# Side-chain swaps in a minibinder against a HIT family protein

The target, a HIT family protein from *Rossellomorea marisflavi*: MGNCPICTKHNGNEAPLYEGENWVVYLGDFHSQIPGYIYLEPKQHIENWKDFSTAELAEMGSMIKDVEVTLNRVIDLERLYTVTISEQVRHIHLHLIPRTTKEDRKGTLLIQAATQGSQLVSINAEQYEVLRDQIISAFNS

The starting design, a 64-residue minibinder: GEKEFSARLNALMWKKMALDRAVRKNPKNKKLEKEYLDHVAYYFALIKEYAEKYGDPSWYFQGP

This is the structural model for those sequences.
């Protein structure tokens, strides 16, 4: 199992925020500086964009839209950034990084804060679970 | 070397995933929360070191 952590997660017991036909939505790691940071991950282990089906690609766009709509119900969302690199974990996945209206960091500064490990932790584990439950509820409304 | 450092980061990533899951299942356990956050701090410090040494920041963008 020098294998894929995303495939392992999908085959494990971790409940997603939402499961589509070809894509799954997970809330980002508890330590995230950015509450509402989301991973959008294809169910199939695909490492190159050319290997996606038309149906998978069409659903991806719909899922990004659904994430934005859902997050607008839970947080004061101004912009939703989408970032994909997938260099060390080759299974293509999208980072969906919300910028709220109160957030002063923009562009690469916000992406850096979300991913590069600040000394600040924005919410504790109990608050994280509340946020997760709110997003799940918003997805299903 | 770089290959060895990458293997080390990979192992830390798997441990982070396991601790993250444990914290979320036990959100009132402050000892476990601290253990997770200490591990995360160590992991990201090494990611920073790798990026500086090899000019490759891509570990920052690897989910989970």
């Amino acid at each position: 199992m020098g294998n894929c952590p995303i495939c392992t997660k999908h085959n494990g017991n971790e409940a997603p925020l939402y499961e589509g036909e070809n894509w799954v939505v997970y809330l980002g790691d508890f330590h995230s500086q950015i509450p509402g940071y989301i991973y959008l991950e294809p169910k199939q282990h695909i490492e190159n964009w050319k290997d996606f089906s038309t149906a998978e690609l069409a659903e991806m766009g719909s899922m990004i839209k659904d994430v934005e709509v859902t997050l607008n119900r839970v947080i004061d969302l101004e912009r939703l950034y989408t970032v994909t690199i997938s260099e060390q974990v080759r299974h293509i996945h999208l980072h969906l990084i919300p910028r709220t209206t109160k957030e002063d960091r923009k562009g690469t500064l916000l992406i850096q804060a979300a991913t590069q490990g600040s000394q600040l932790v924005s919410i504790n584990a109990e608050q994280y679970e509340v946020l997760r439950d709110q997003i799940i509820s918003a997805f299903n409304s | 070397g770089e290959k060895e450092f990458s293997a080390r980061l990979n192992a830390l990533m798997w441990k982070k995933m396991a601790l993250d899951r444990a914290v979320r299942k036990n959100p009132k356990n402050k000892k476990l929360e601290k253990e997770y956050l200490d591990h995360v701090a160590y992991y990201f410090a090494l990611i920073k070191e790798y990026a500086e040494k090899y000019g490759d920041p891509s570990w920052y963008f690897q989910g989970p």

The binder meets the target with two helices, the loop between them and a C-terminal tail. Its helices lie against the target's Asp29, Phe30 and His31, with the first also covering Pro5. The connecting loop rests on a target helix carrying Ala125, Glu126 and Glu129. The tail reaches toward the target's Ile85, Ile111 and Thr115 and the loop from Glu87 to Val89.

All structures and binding changes here are computed from a model of the interface, and none is measured. Each mutant is made from the running best and compared with it, beginning with the starting design.

## Mutant 1: Tyr36→Lys and Leu37→Val

Together, these swaps in the binder's second helix are predicted to bind far more weakly. Tyr36 packs against the target's Phe30 and His31, and Leu37 against its Phe30 and Val121. The model cannot place the mutant reliably. Trading a ring for a charge and shortening its neighbor could each uncover Phe30, but this pair cannot separate the effects.

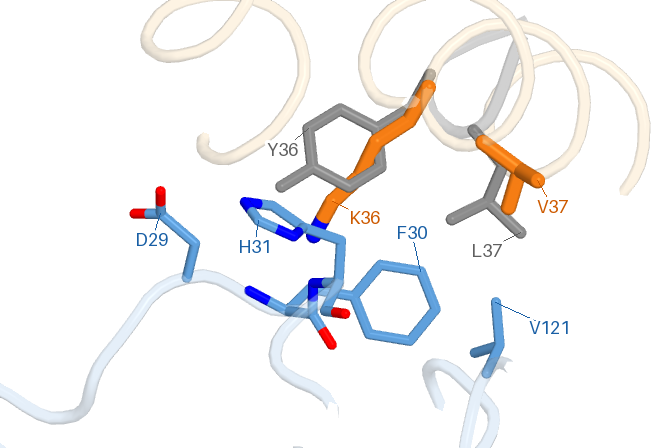
Tyr36→Lys and Leu37→Val overlaid on the earlier pose near target Asp29, Phe30, His31 and Val121, with old side chains gray, new ones orange and target residues blue. Throughout, dashed lines are the polar contacts of just the one model drawn; the discussion ignores those that don't recur across predictions.

## Mutant 2: Met13→Lys and Tyr60→Gln

This mutant underperforms badly in silico. Met13, in the first helix, lies against the target's Pro5 and Val89, while Tyr60 in the tail meets its Thr115 and Gln116. No dependable binding mode emerges. Lysine is probably a poor partner for two nonpolar side chains, though the lost tyrosine ring may matter too.

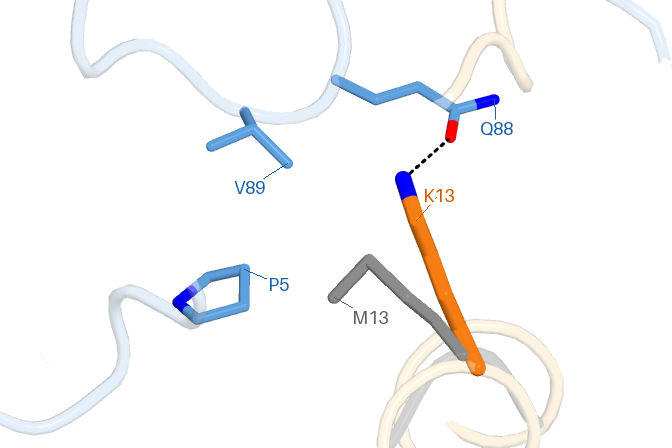
Met13→Lys beside the target's Pro5, Gln88 and Val89.

## Mutant 3: Arg24→Met

Methionine at this first-helix position is expected to reduce affinity sharply. Arg24 packs on the target's Tyr128 and forms a salt bridge with its Glu14, despite the like charge of target Arg132 nearby. The mutant's placement is uncertain. Methionine offers length without charge, which suggests that the salt bridge is worth more than the repulsion costs.

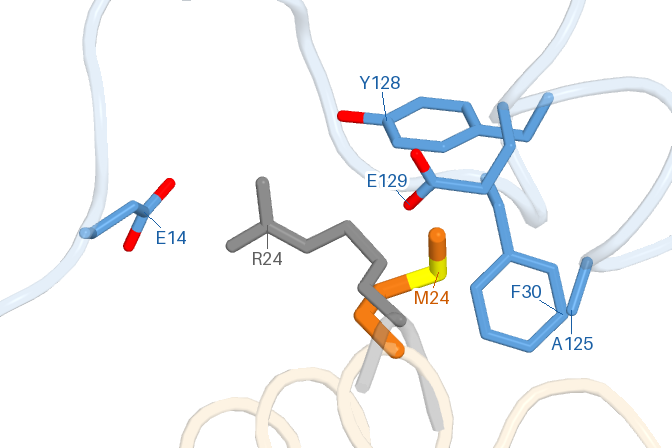
Arg24→Met among the target's Glu14, Phe30, Ala125, Tyr128 and Glu129.

## Mutant 4: Tyr36→Lys

On its own, this swap gives a much poorer predicted binder. The model finds no convincing arrangement of the complex, so the lysine alone is enough to account for mutant 1. A flexible, charged chain presumably cannot replace the flat surface that tyrosine presents to the target's Phe30 and His31.

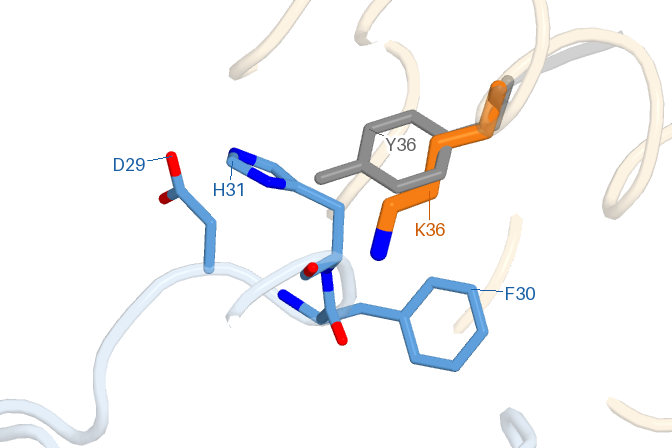
Tyr36→Lys overlaid on the earlier pose, with target Asp29, Phe30 and His31.

## Mutant 5: Phe44→Lys

Lysine here is predicted to destabilize the complex severely. Phe44, further along the second helix, rests on the target's His31, Gln116 and Gly117. Glycine has no side chain, leaving exposed backbone that a ring can lie against. Losing that fit may explain why the mutant has no well-defined docking position.

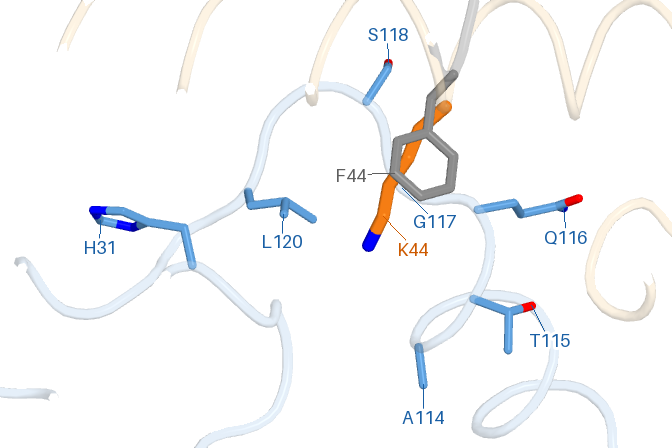
Phe44→Lys near the target's His31, Thr115, Gln116 and Gly117.

## Mutant 6: Leu37→Ser

The serine mutant is predicted to bind much more weakly. Leu37 supplies nonpolar contact with the target's Phe30 and Val121, and without it the binder's position becomes unclear. Serine is short and polar, so it likely leaves that greasy patch uncovered.

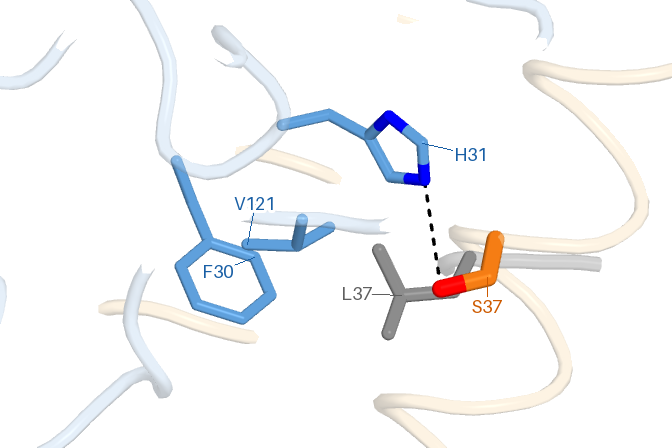
Leu37→Ser with the target's Phe30, His31 and Val121.

## Mutant 7: Gln62→Ser

This tail swap outperforms the starting design in silico. Gln62 packs along the target's Glu87, Gln88 and Val89 and hydrogen-bonds to the backbone of the last two. Serine only grazes the target's Val89 and His93, so the direct contacts do not explain the gain.

Next door, however, the binder's Phe61 picks up packing against the target's Val83 and His95. A smaller neighbor may let that ring settle more deeply. Ser62 is carried forward in the new running best.

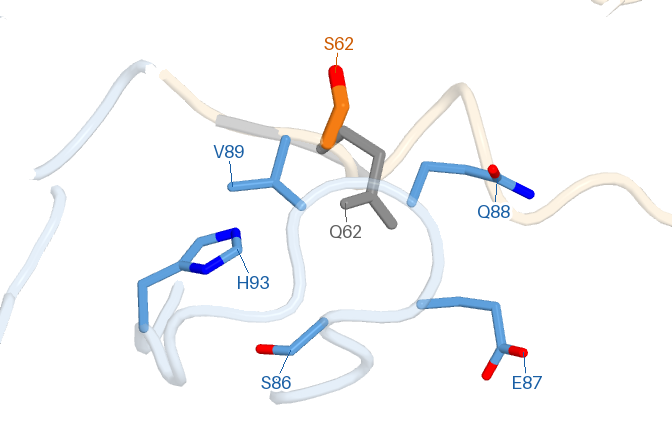
Gln62→Ser beside target Glu87, Gln88, Val89 and His93.

## Mutant 8: Pro27→Gln

A large drop in affinity is expected from this swap. Pro27 sits in the loop between the binder's helices, against the target's Ala125, Glu126 and Glu129. With glutamine, the model settles on no trustworthy pose. Proline restricts the backbone as well as offering a compact surface, so the swap may cost both loop shape and packing.

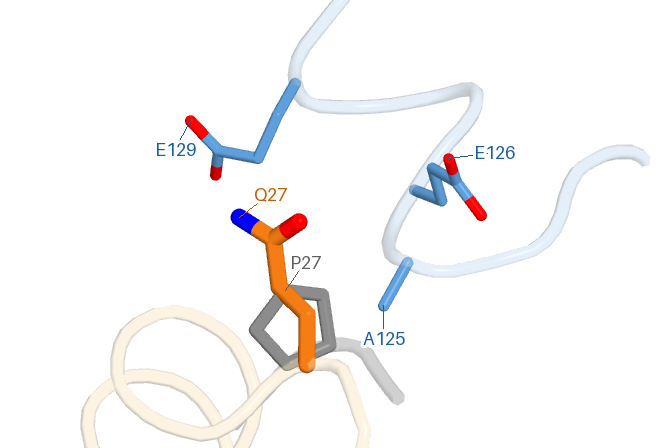
Pro27→Gln facing the target's Ala125, Glu126 and Glu129.

## Mutant 9: Leu37→Ala and Ser62→Asn

The pair makes a far poorer predicted binder than the running best. Leu37 had covered the target's Phe30 and Val121, whereas Ser62 only brushed its Val89 and His93. The new interface cannot be modelled with confidence. Shrinking residue 37 is a plausible cause, given mutant 6, but the asparagine's share is unknown.

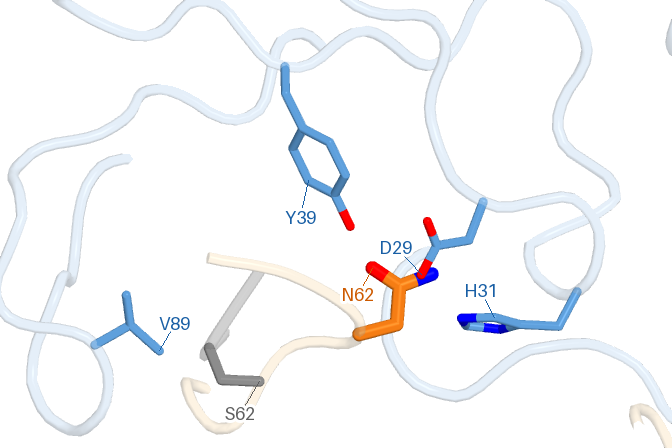
Ser62→Asn overlaid on the earlier pose, with target Asp29, His31, Tyr39 and Val89.

## Mutant 10: Tyr36→Lys and Tyr60→Phe

These two swaps are predicted to destabilize the complex greatly. Tyr36 again gives up the ring that met the target's Phe30 and His31, while Tyr60, which touches target Gln116, loses only its hydroxyl. The pose is left unresolved. Since Lys36 did as much alone, we learn little about Phe60.

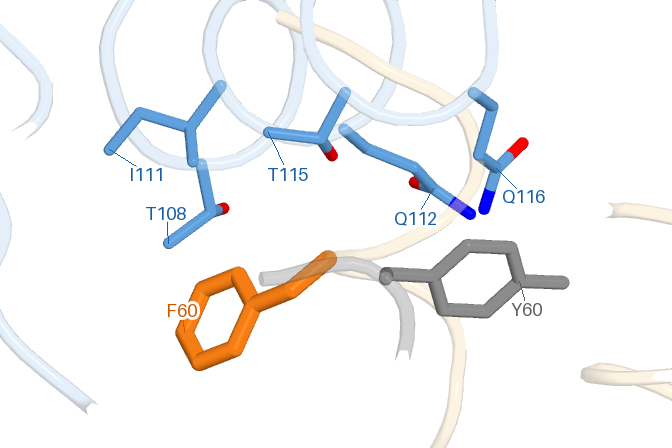
Tyr60→Phe overlaid on the earlier pose, near target Ile111, Gln112, Thr115 and Gln116.

## Mutant 11: Glu33→Asp

Aspartate underperforms by a wide margin in silico. Glu33, early in the second helix, packs against the target's Phe30, and the mutant has no reliable fit. The charge is unchanged, so length may be the issue: glutamate's extra methylene can reach toward the ring. Aspartate is also less comfortable in a helix.

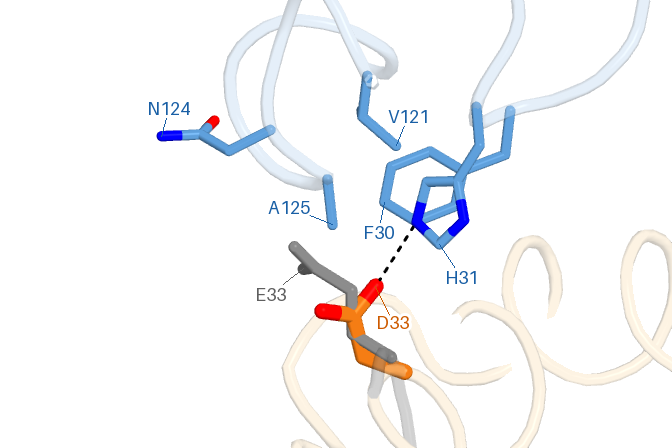
Glu33→Asp near the target's Phe30, His31, Val121, Asn124 and Ala125.

## Mutant 12: Asp20→Phe and Ser62→Gln

This combination is predicted to bind more tightly than the running best. Asp20, in the first helix, held a negative charge close to the target's Glu14 and Asp29. Phenylalanine removes that charge and packs on the target's Asp29, Phe30 and Tyr128. Elsewhere, the binder's Arg24 gains a salt bridge to target Glu129, and its Tyr36 a hydrogen bond to target Asp29.

Like the serine it replaces, Gln62 makes only glancing contacts, here with the target's Tyr39, Val89, His93 and His95. Restoring it leaves Phe20 as the only difference from the start. The likeliest source of the gain is therefore the exchange of repulsion for aromatic packing. This mutant becomes the running best, carrying Phe20 and Gln62.

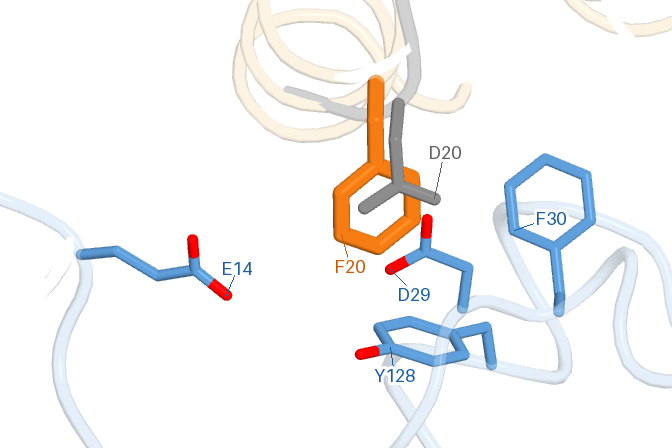
Asp20→Phe among the target's Glu14, Asp29, Phe30 and Tyr128.

## Mutant 13: Tyr36→Lys

With Phe20 in place, this swap is expected to reduce affinity steeply. Tyr36 now hydrogen-bonds to the target's Asp29 as well as packing on its Phe30 and His31. Lysine could in principle pair with that aspartate, yet no credible complex results. An opposite charge appears to be no substitute for the ring.

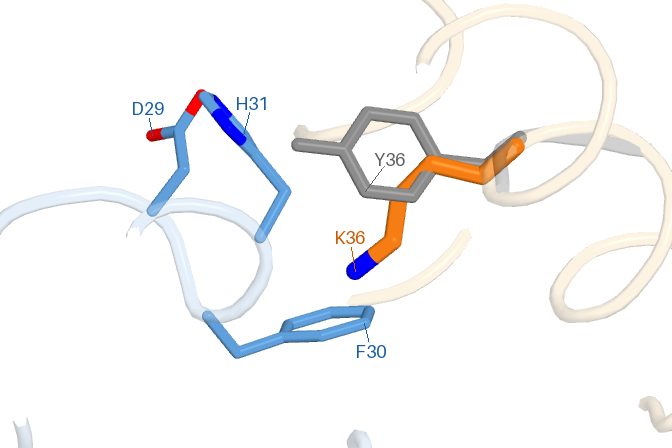
Tyr36→Lys overlaid on the earlier pose beside target Asp29, Phe30 and His31.

## Mutant 14: Phe44→Lys and Tyr60→Phe

The model predicts much weaker binding for this pair. Lys44 hydrogen-bonds to the target's His31 and still touches its Gly117, but loses the packing that Phe44 had on His31 and Gln116. Phe60 keeps contact with target Gln116 and loses Thr115. Either swap could contribute, although the result agrees with mutant 5, and the new hydrogen bond evidently does not make up for the losses.

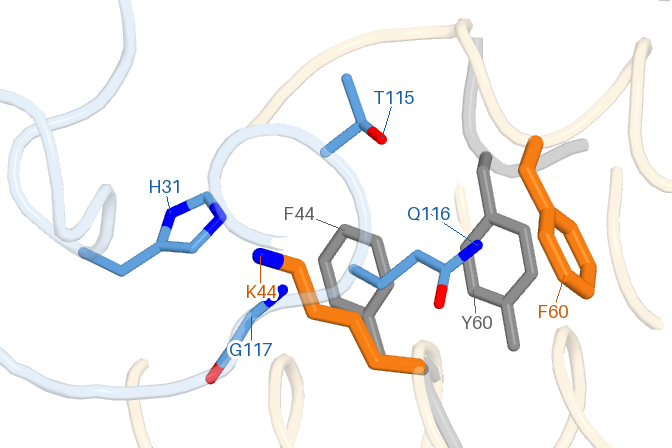
Phe44→Lys and Tyr60→Phe with the target's His31, Thr115, Gln116 and Gly117.

## Mutant 15: Glu33→Asp

In the Phe20 background, aspartate yields a far poorer predicted binder. Glu33 still leans on the target's Phe30, and shortening it leaves the docking uncertain, as in mutant 11. The additional ring against Phe30 does not seem to make this contact dispensable.

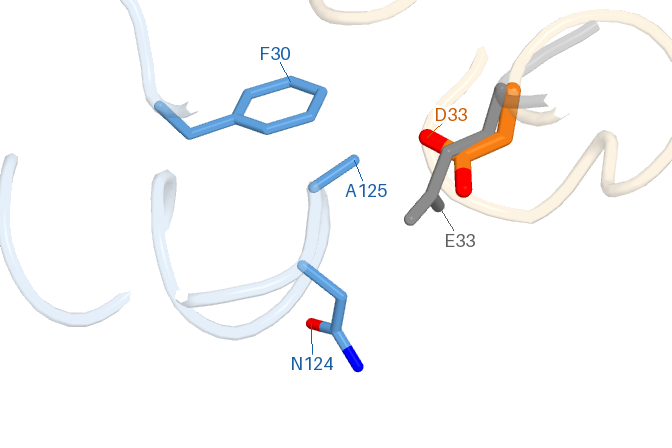
Glu33→Asp overlaid on the earlier pose, with target Phe30, Asn124 and Ala125.

## Mutant 16: Met13→Ile and Tyr36→Phe

This double mutant heavily underperforms the running best in silico. Ile13 keeps the target's Pro5 but no longer reaches its Val89. Phe36 packs on the target's Asp29 and Phe30, losing the hydrogen bond to Asp29 and the contact with His31.

The binder's Arg24 also comes up against target Arg132, and its Phe44 gains target Thr115. Methionine's reach and tyrosine's hydroxyl may both matter, but neither is tested alone here.

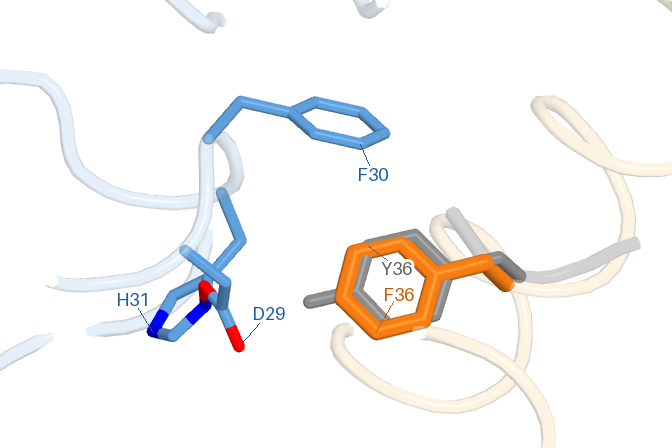
Tyr36→Phe beside the target's Asp29, Phe30 and His31.

## Mutant 17: Leu37→Phe

The larger side chain is predicted to destabilize the complex considerably. Phe37 packs on the target's Phe30, just as leucine does. The visible loss is elsewhere, as the binder's Pro27 leaves the target's Ala125, Glu126 and Glu129. Extra bulk may shift the binder and lift its loop away. Taken with the serine result, this suggests a space that suits leucine's size.

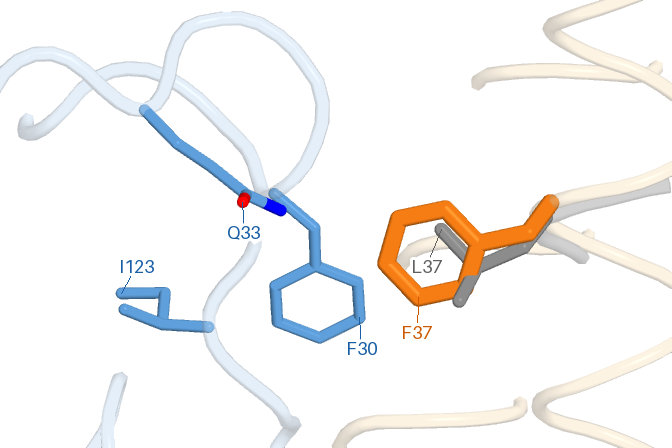
Leu37→Phe near the target's Phe30, Gln33 and Ile123.

## Mutant 18: Tyr36→Lys and Phe61→Gln

Affinity is expected to fall a long way with these swaps. Besides removing Tyr36 from the target's Asp29, Phe30 and His31, they put a polar amide where Phe61 nestles among its Val83, Ile85, Ile111 and Thr115. The model offers no firm placement. That largely nonpolar pocket should suit glutamine poorly, but Lys36 alone could explain the outcome.

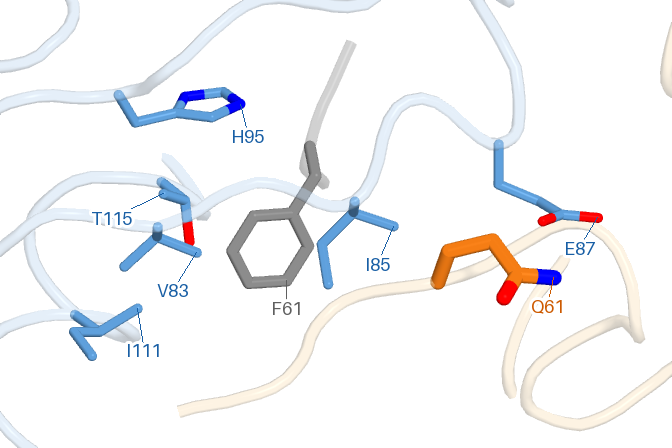
Phe61→Gln overlaid on the earlier pose, among target Val83, Ile85, Glu87, His95, Ile111 and Thr115.

## Mutant 19: Glu33→Pro

With proline here, the binder is predicted to bind far more weakly. Glu33 had packed on the target's Phe30, and the mutant's orientation is in doubt. Proline lacks a backbone NH and may distort the helix. Like aspartate, it also falls short of glutamate's reach, a possible explanation for both.

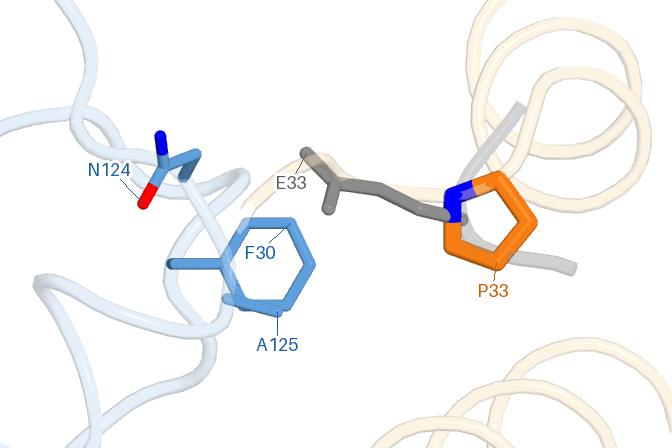
Glu33→Pro overlaid on the earlier pose near target Phe30, Asn124 and Ala125.

## The final design

The best design overall is mutant 12: GEKEFSARLNALMWKKMALFRAVRKNPKNKKLEKEYLDHVAYYFALIKEYAEKYGDPSWYFQGP

It has a confidently modelled interface and is a far better predicted binder than the start. Because position 62 returned to glutamine, that whole difference comes from Asp20→Phe.

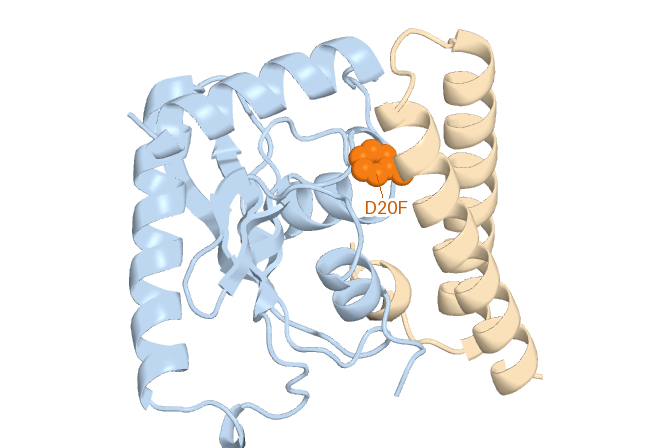
The final complex, with the target pale blue, the binder pale orange and the side chain that differs from the start as orange spheres.

## What this target wants

The predictions favor a close-fitting cluster around the target's Phe30 and His31. On the binder, that means phenylalanine at 20, glutamate's length at 33, tyrosine at 36, leucine at 37 and an aromatic ring at 44, with Val23 and Val40 adding contact. They disfavor a negative charge at 20, near the target's acidic residues, and lysine at 36 or 44. Aspartate or proline at 33 also fares poorly, as does a much smaller or bulkier residue at 37.

At the edge of the site, the model favors the binder's Arg24 for pairing with a target glutamate, and its Pro27 for resting on the helix around target Ala125. The binder's Lys16 and Lys30 form salt bridges with target Asp29 and Glu126, though neither was varied.

The binder's Met13, Trp14 and Met17 cover the target's Pro5, Tyr60 meets its Thr115 and Gln116, and Phe61 fills the pocket by its Ile85 and Ile111. Keeping large nonpolar or aromatic side chains there is consistent with the predictions, but none was swapped alone. Position 62 looks more forgiving: serine outperforms glutamine in silico alongside Asp20, and remains untested with Phe20.